# Minibinder variants against Pseudomonas MutT

The target is a Pseudomonas protein annotated as 8-oxo-dGTP pyrophosphatase MutT and related house-cleaning NTP pyrophosphohydrolase.

Target sequence: MSVIAIVIDGRKIKPTALIQLHKALNQPLQTLKSLCNEGNPILEIEVFEEDLQERLKTIRSVLEIVSGEKIAAKFYEIPYGEKYVGNKNLDKWKVTADFVNSMLNAVDDEFERQSNT

Starting binder sequence: GLYAYKLEQLRAEVRRSGVSSPELERQLLEIRAAVVQIGEAERRLERMERSGSYSPEAVERQRRIVGRKILQFRVLAVILRRAIEELKAARQ

A model of the two together, with the target as the first chain:
């Protein structure tokens, strides 16, 4: 299964962006600041789980905030069973925001196809 | 099975495309893993249906698991084909 990880690229983040991320991720502001300072993902989520639609919505919200606030961020698609922290192959798993958007759109399109049996 | 056959078709598409990359190799491995997981989930569903010992709710939950794994396969196939087209465009 595909794991999407989003890492804020840089220690300085606008308070408005941090507040939006706090609301979208349901994470304390201090936790988000620590993750940014440590270079760890603010979001690390397996996509193809039972609550798929909720997970897609969360990923889309973060992408919209990052784009709208012009936040520099790094994106990864990590293989099932692996995680961001301690991963020796992160350079291989690095993707773009456009790739993540394309994946989300492909999921929506295929979900609609299966639902229309 | 059906998805093992579909995986071989995708491998043939990659070979015919004339492009290669570590990214395409990674994506094919992910698709292979998805095919294995589909097979396991389908076999479990078949056993549950044949047994007759499972509630309709349990069978339906297993059907949804199979559906999500098939969805994952189809999405990964779309991503692979897009990656092929991007690599072909970059060769210009």
């Amino acid at each position: 299964m595909s794991v999407i990880a989003i890492v804020i690229d840089g220690r300085k983040i606008k308070p408005t962006a941090l507040i939006q991320l706090h609301k979208a991720l349901n994470q304390p502001l201090q936790t988000l600041k620590s993750l940014c300072n440590e270079g760890n993902p603010i979001l690390e989520i397996e996509v193809f789980e039972e609550d798929l639609q909720e997970r897609l919505k969360t990923i889309r919200s973060v992408l919209e905030i990052v784009s709208g606030e012009k936040i520099a961020a790094k994106f990864y698609e990590i293989p099932y069973g692996e995680k961001y922290v301690g991963n020796k192959n992160l350079d291989k798993w690095k993707v773009t925001a456009d790739f993540v958007n394309s994946m989300l759109n492909a999921v929506d399109d295929e979900f609609e196809r299966q639902s229309n049996t | 099975g059906l998805y093992a056959y579909k995986l071989e078709q995708l491998r043939a598409e990659v070979r015919r495309s004339g492009v290669s990359s570590p990214e395409l190799e990674r994506q094919l491995l992910e698709i292979r893993a998805a095919v294995v997981q589909i097979g396991e989930a389908e076999r479990r569903l078949e056993r549950m249906e044949r047994s007759g010992s499972y509630s309709p709710e349990a069978v339906e939950r297993q059907r949804r698991i199979v559906g999500r794994k098939i969805l994952q396969f189809r999405v990964l196939a779309v991503i692979l084909r897009r990656a092929i087209e991007e690599l072909k465009a970059a060769r210009q």

Every structure and binding effect here is a computer prediction, not a measurement.

## Helix 3 and the target's hydrophobic patch

Round 1 makes two substitutions in binder helix 3, I65H and I79L, for a large predicted gain over the start. Leucine keeps isoleucine's contacts with target F99 and M103 and adds S102, while binder R82 loses a hydrogen bond to the S102 backbone. Position 65 has no consistent target partner before or after, so a better fit at 79 is the likelier cause, though the two are not separated. Both pass into the incumbent, the best design so far.

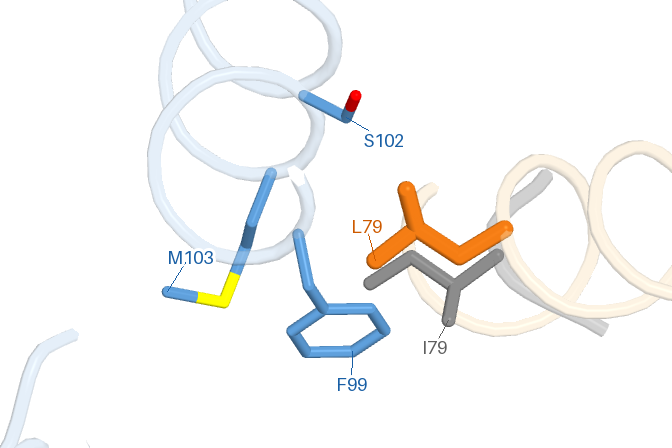
I79L beside target F99, S102 and M103, with the old side chain gray, the new one orange and target residues blue. Only one of the repeated predictions is pictured each time, with dashes for its possible hydrogen bonds; the text follows the consensus of the predictions, so the two can differ.

Round 2 tries L79Y, and the predicted effect is strongly negative. Where leucine rests against target F99, S102 and M103, the tyrosine variant cannot be placed reliably on the target. Its rigid, hydroxyl-bearing ring may be too large for this patch. L79 stays.

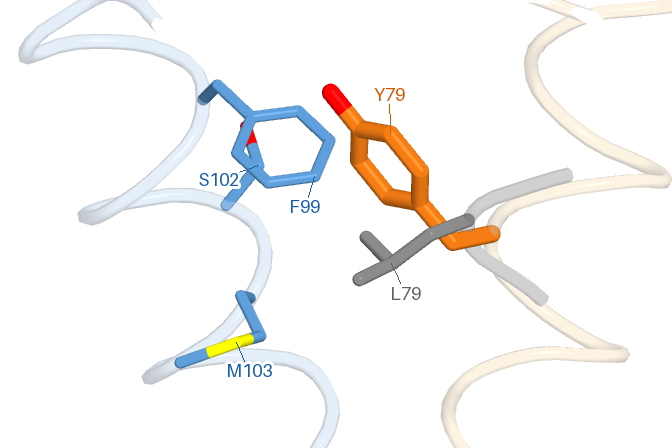
L79Y with target F99, S102 and M103.

## Near the target's acidic residues

In round 3, R68K on helix 3 is inferior by the score. Arginine lies along E49 and E50 in a target loop, whereas lysine meets target L52 instead. The charge is unchanged, which suggests that arginine's reach or broad, flat tip matters here. The incumbent keeps R68.

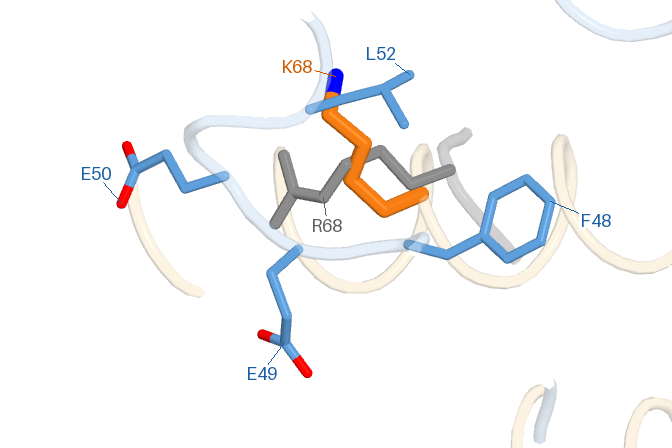
R68K with target F48, E49, E50 and L52.

Round 4 combines E30A on helix 2 with R82L on helix 3 and yields a predicted gain. Binder E30 sits against target E77, bringing two negative charges together; alanine removes that pairing and touches target M1. At 82, leucine gives up a hydrogen bond to target S102 and finds no lasting replacement. Binder Q37 and Q72 also lose contact with target M1, as does binder R74 with target E110. Relief of repulsion may outweigh these costs. Both substitutions are carried forward.

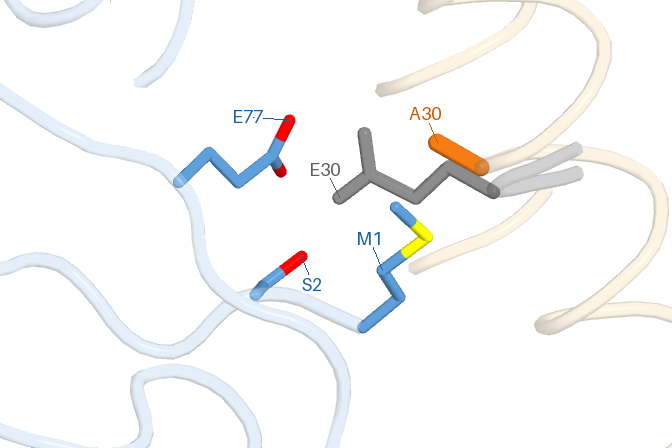
E30A with target M1, S2 and E77.

Round 5 tests R61M on helix 3, with essentially no predicted change. Either side chain only grazes target E50, so the charge at this peripheral position probably contributes little. R61 is retained.

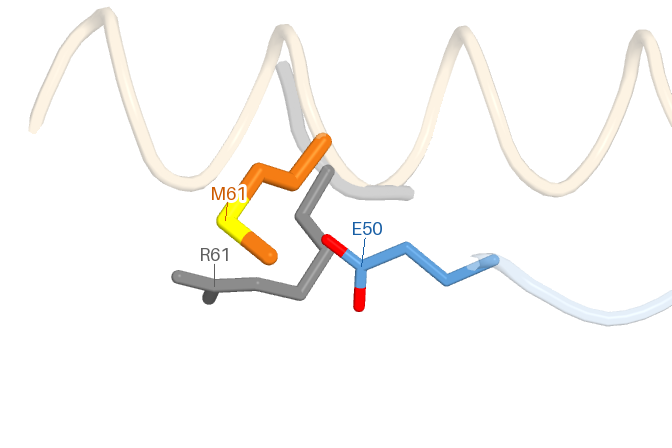
R61M beside target E50.

## Across the face of helices 2 and 3

Round 6 pairs A33Q on helix 2 with L71K on helix 3. The result is a large predicted loss. In the incumbent, A33 brushes target M1 and L71 lies against target F48 and E110; the variant has no dependable bound model. A charged lysine may be a poor neighbour for the phenylalanine ring, even with a glutamate nearby, but the larger residue at 33 could also contribute. Neither is kept.

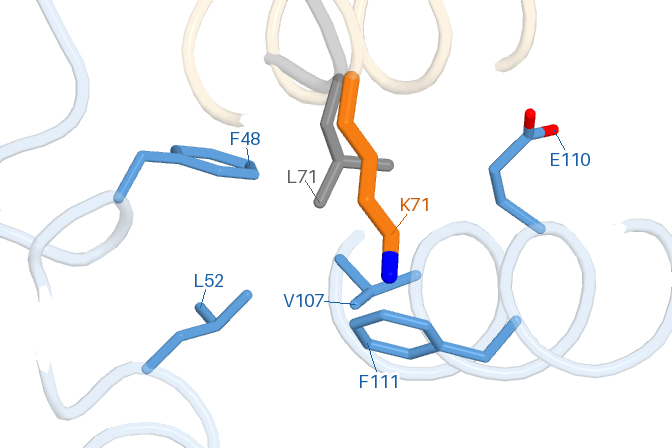
L71K, with the variant laid onto the earlier design's pose, near target F48, E110 and F111.

Round 7 makes R26M on helix 2, which is far inferior by the score. Arginine forms a salt bridge with E77 on a target strand and contacts target W93 and V95. Methionine preserves only the W93 contact. It can mimic arginine's nonpolar stem but not its charged end, a likely reason for the loss. R26 remains.

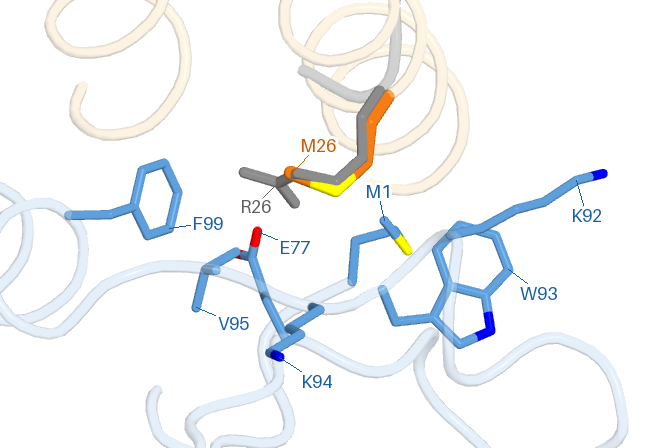
R26M among target residues including E77, W93 and V95.

## Helix 3 and the target's C-terminal region

For R74H in round 8, the predicted effect is strongly negative. Arginine sits near the like charge of target R113, and histidine removes that apparent strain but only skims target E110. The contacts alone do not explain so large a drop. The incumbent is unchanged.

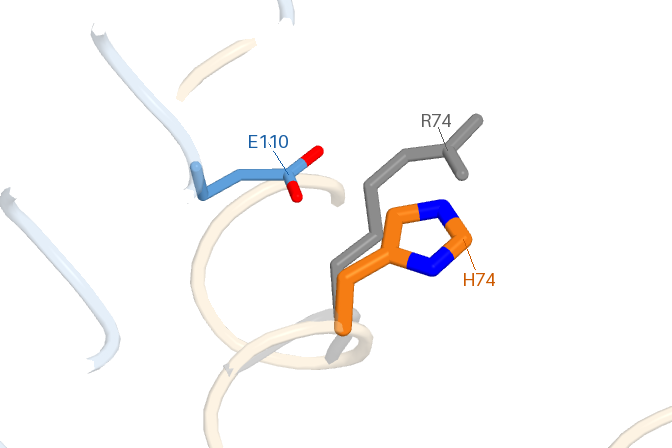
R74H beside target E110.

Round 9 introduces R74E together with L79I, and a large predicted loss follows. Glutamate exchanges the proximity to target R113 for another like-charge pairing, directly against target E110. Isoleucine holds target F99 and M103 but lets go of S102. Either could hurt, in line with rounds 8 and 1, and their shares cannot be separated. Both are dropped.

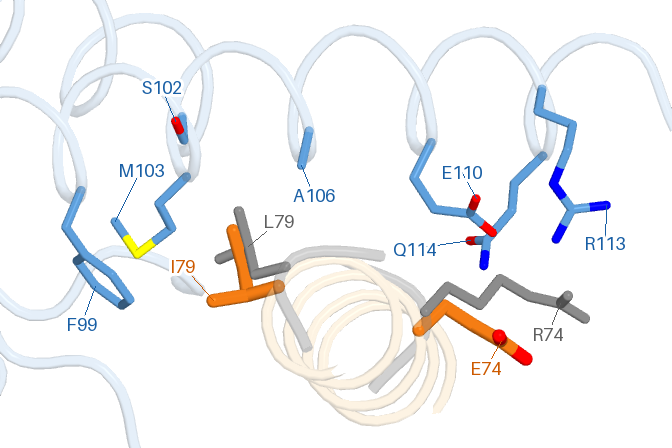
L79I and R74E with target residues including F99, S102, M103, E110 and R113.

Round 10 restores arginine with L82R and is superior by the score. Leucine has no regular partner, whereas arginine now forms a salt bridge with target D109, and binder R74 regains contact with target E110. The added charge pair plausibly explains the improvement, and R82 joins the incumbent. This design differs from that of round 1 only by E30A, so the predicted gain in round 4 can now be assigned to the alanine.

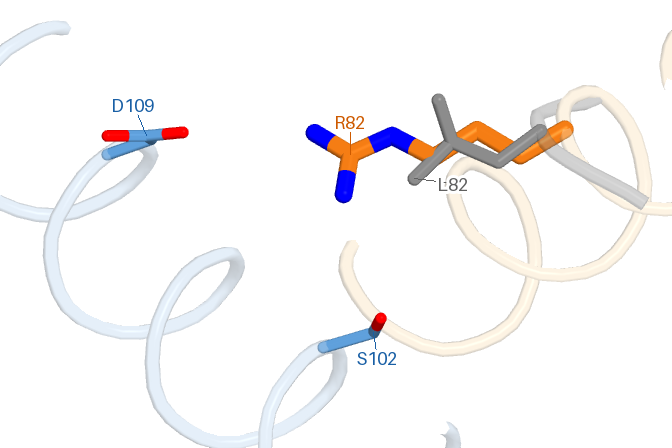
L82R with target S102 and D109.

## Beside the target's loops

Round 11 places E23F on helix 2, at a large predicted loss. Glutamate is only marginally in touch with target K94 and F99. Phenylalanine settles against F99, and binder R26 gains a hydrogen bond to the backbone of target K92. However, binder R26, Q27 and L29 lose their respective contacts with target V95, F99 and W93. The ring seems to win its own contact by unsettling its neighbours. E23 stays.

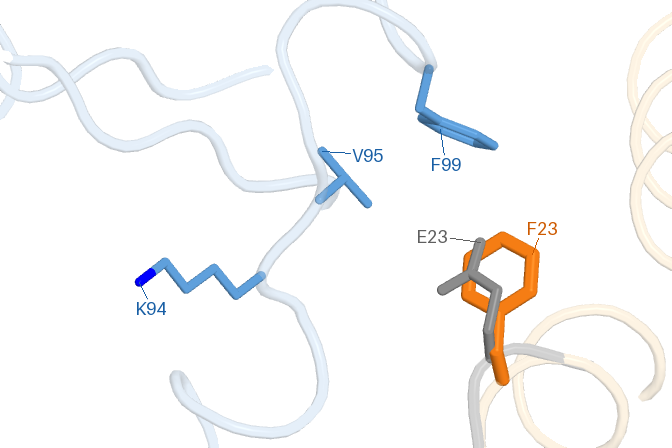
E23F with target K94, V95 and F99.

In round 12, the predicted effect of K69A on helix 3 is positive. Lysine makes a salt bridge with target E49 and a hydrogen bond to the backbone of target F48, while alanine merely brushes target M1. Yet contacts appear elsewhere: binder R26 meets target K92, binder E40 meets target Y80, and binder R64 forms a salt bridge with target E50. Trimming the lysine may let both helices seat better, more than repaying its lost interactions. A69 is carried forward.

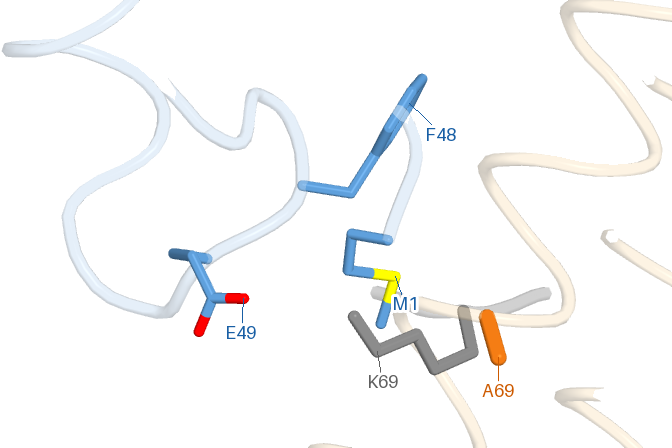
K69A with target M1, F48 and E49.

## The central surface and its flanks

Round 13 changes two helix 3 positions, R64H and L79W, and is far inferior by the score. The substitutions replace the arginine paired with target E50 and the leucine on target F99, S102 and M103, and no trustworthy binding arrangement emerges. Crowding by tryptophan would echo the tyrosine result, although losing the salt bridge may matter too. The incumbent stands.

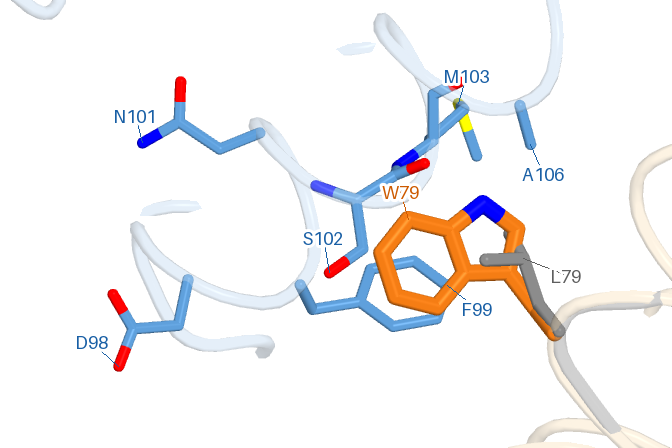
L79W, with the variant superimposed on the earlier design's pose, near target F99, S102, M103 and A106.

Round 14 brings A33V on helix 2 and Q72N on helix 3, with a large predicted loss. In the incumbent, A33 lies against target Y80, while Q72 contacts target M1 and F48 and hydrogen-bonds to target S2, including its backbone. The variant's placement is too uncertain to read contacts from. Asparagine may be too short to reach S2, or branched valine may crowd Y80. Neither is adopted.

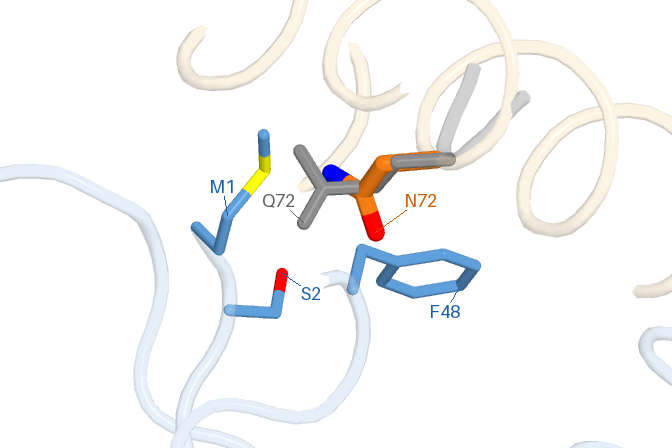
Q72N, with the variant laid onto the earlier design's pose, beside target M1, S2 and F48.

Round 15 tests L76D on helix 3. Its predicted effect is strongly negative. Leucine makes only glancing contact with target S2, E77 and M103, but aspartate puts a negative charge near E77. The binder shifts, its R26 parting from target K92 and V95 and its L29 from target W93. Repulsion is a reasonable explanation, mirroring the benefit of removing binder E30 from the same neighbourhood. L76 is kept.

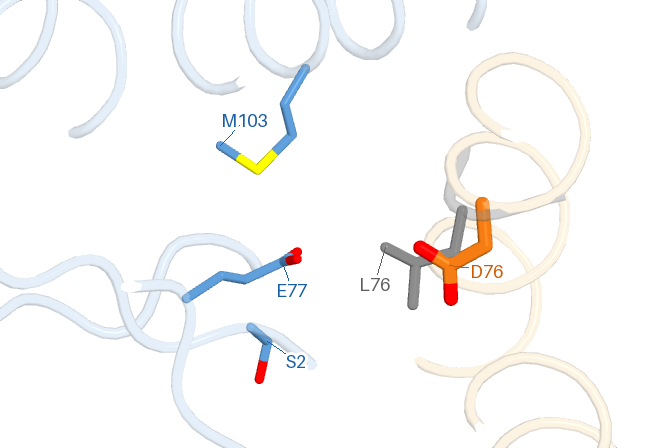
L76D with target S2, E77 and M103.

Round 16 repeats R26M on the present incumbent and again gives a large predicted loss. Arginine here has the salt bridge to target E77 and contacts with K92, W93 and V95. Methionine maintains no contact at all, and the binder adopts a different pose. Similar outcomes in two backgrounds support a role for R26 as an anchor of helix 2, and it stays.

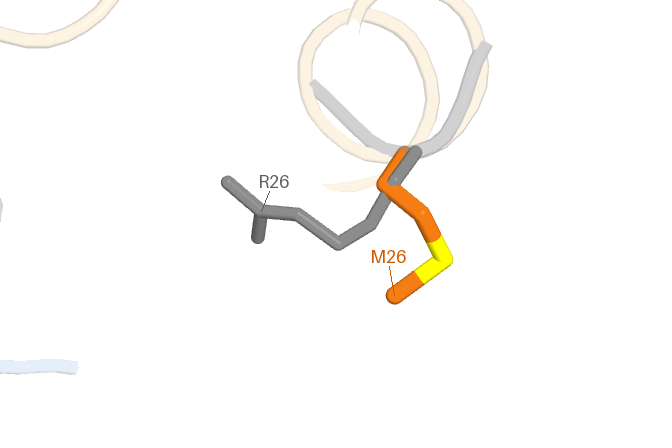
R26M, with the old binder laid onto the new pose and no target residue close enough to be drawn.

Q72I, in round 17, is far inferior by the score. Isoleucine preserves glutamine's contacts with target M1 and F48, but its hydrocarbon side chain cannot make the hydrogen bonds to target S2. This single substitution suggests that filling the space is insufficient and that the amide matters. The incumbent retains Q72.

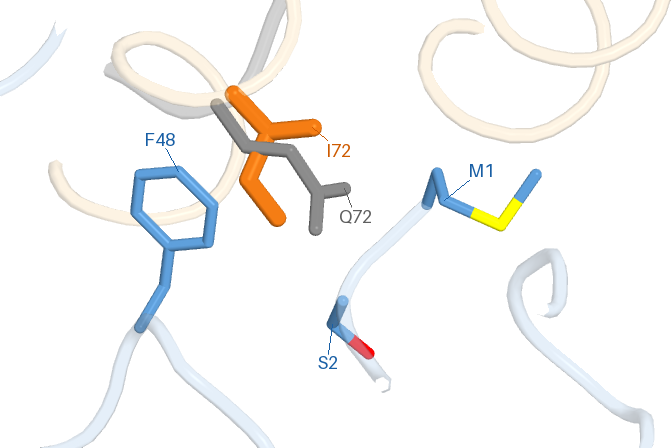
Q72I with target M1, S2 and F48.

Round 18 alters neighbours on helix 3, V75L and L76S, and the predicted effect is sharply negative. Binder V75 nestles among target F48, A106 and V107, with L76 lightly touching target S2, E77 and M103. The variant has no convincing position on the target. Leucine may overfill the valine's site, or serine may remove nonpolar support and weaken the helix. Both are discarded.

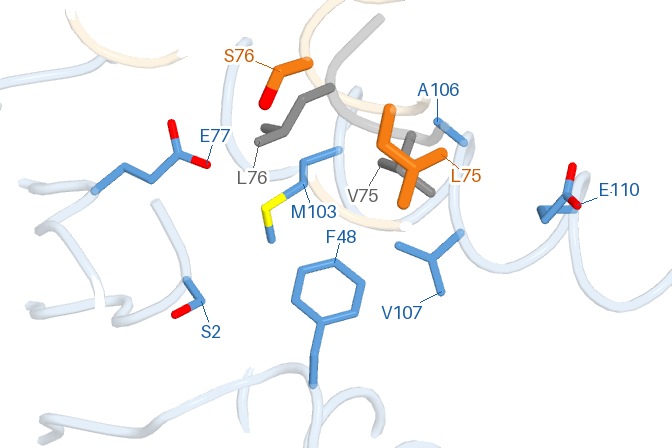
V75L and L76S with target residues including F48, E77, M103, A106 and V107.

Round 19 combines R26S on helix 2 with L79F on helix 3, producing a large predicted loss. The bound arrangement is again uncertain. Serine cannot reproduce arginine's salt bridge to target E77, and phenylalanine brings a ring to the position facing target F99, S102 and M103. Earlier rounds cast suspicion on both, without showing which dominates here. Neither is carried forward.

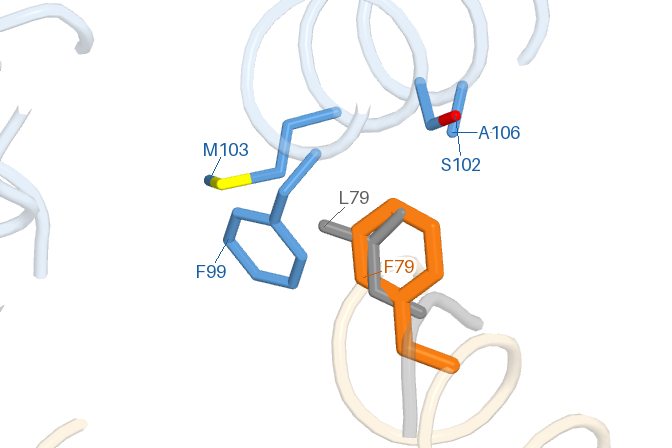
L79F with target F99, S102, M103 and A106.

## The whole interface

The best design overall is the incumbent from round 12, which differs from the start by E30A, I65H, K69A and I79L. It is far superior to the start by the score, and its interface is predicted with confidence.

Final binder sequence: GLYAYKLEQLRAEVRRSGVSSPELERQLLAIRAAVVQIGEAERRLERMERSGSYSPEAVERQRRHVGRAILQFRVLAVLLRRAIEELKAARQ

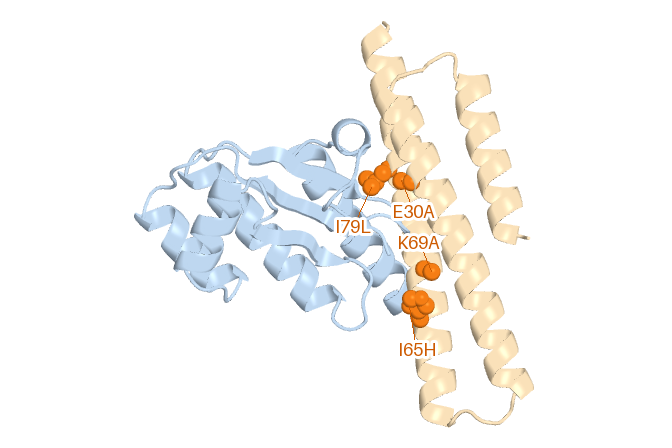
The final complex, with the target pale blue, the binder pale orange and side chains that differ from the start as orange spheres.

The predictions favor aliphatic side chains of moderate size along binder helix 3: L71 against target F48, E110 and F111, V75 against target F48, A106 and V107, and L79 against target F99, S102 and M103. Every variant with an aromatic residue at 79 fares poorly, though only tyrosine is tested alone. The evidence against lysine at 71 and leucine at 75 comes solely from paired substitutions.

Around this core, they favor long polar side chains. Binder R26 pairs with target E77 while lying against W93, and binder Q72 hydrogen-bonds to target S2; nonpolar replacements at either position bring large predicted losses. Arginine is also preferred over the alternatives tried at binder 68, 74 and 82, facing the target's E49 and E50 loop, E110 and D109 respectively.

Alanine is favored over the original charged residues at binder 30 and 69. The predictions argue against acidic residues at binder 30 or 76, near target E77, and against phenylalanine at binder 23, where a new local contact comes with losses along the rest of helix 2.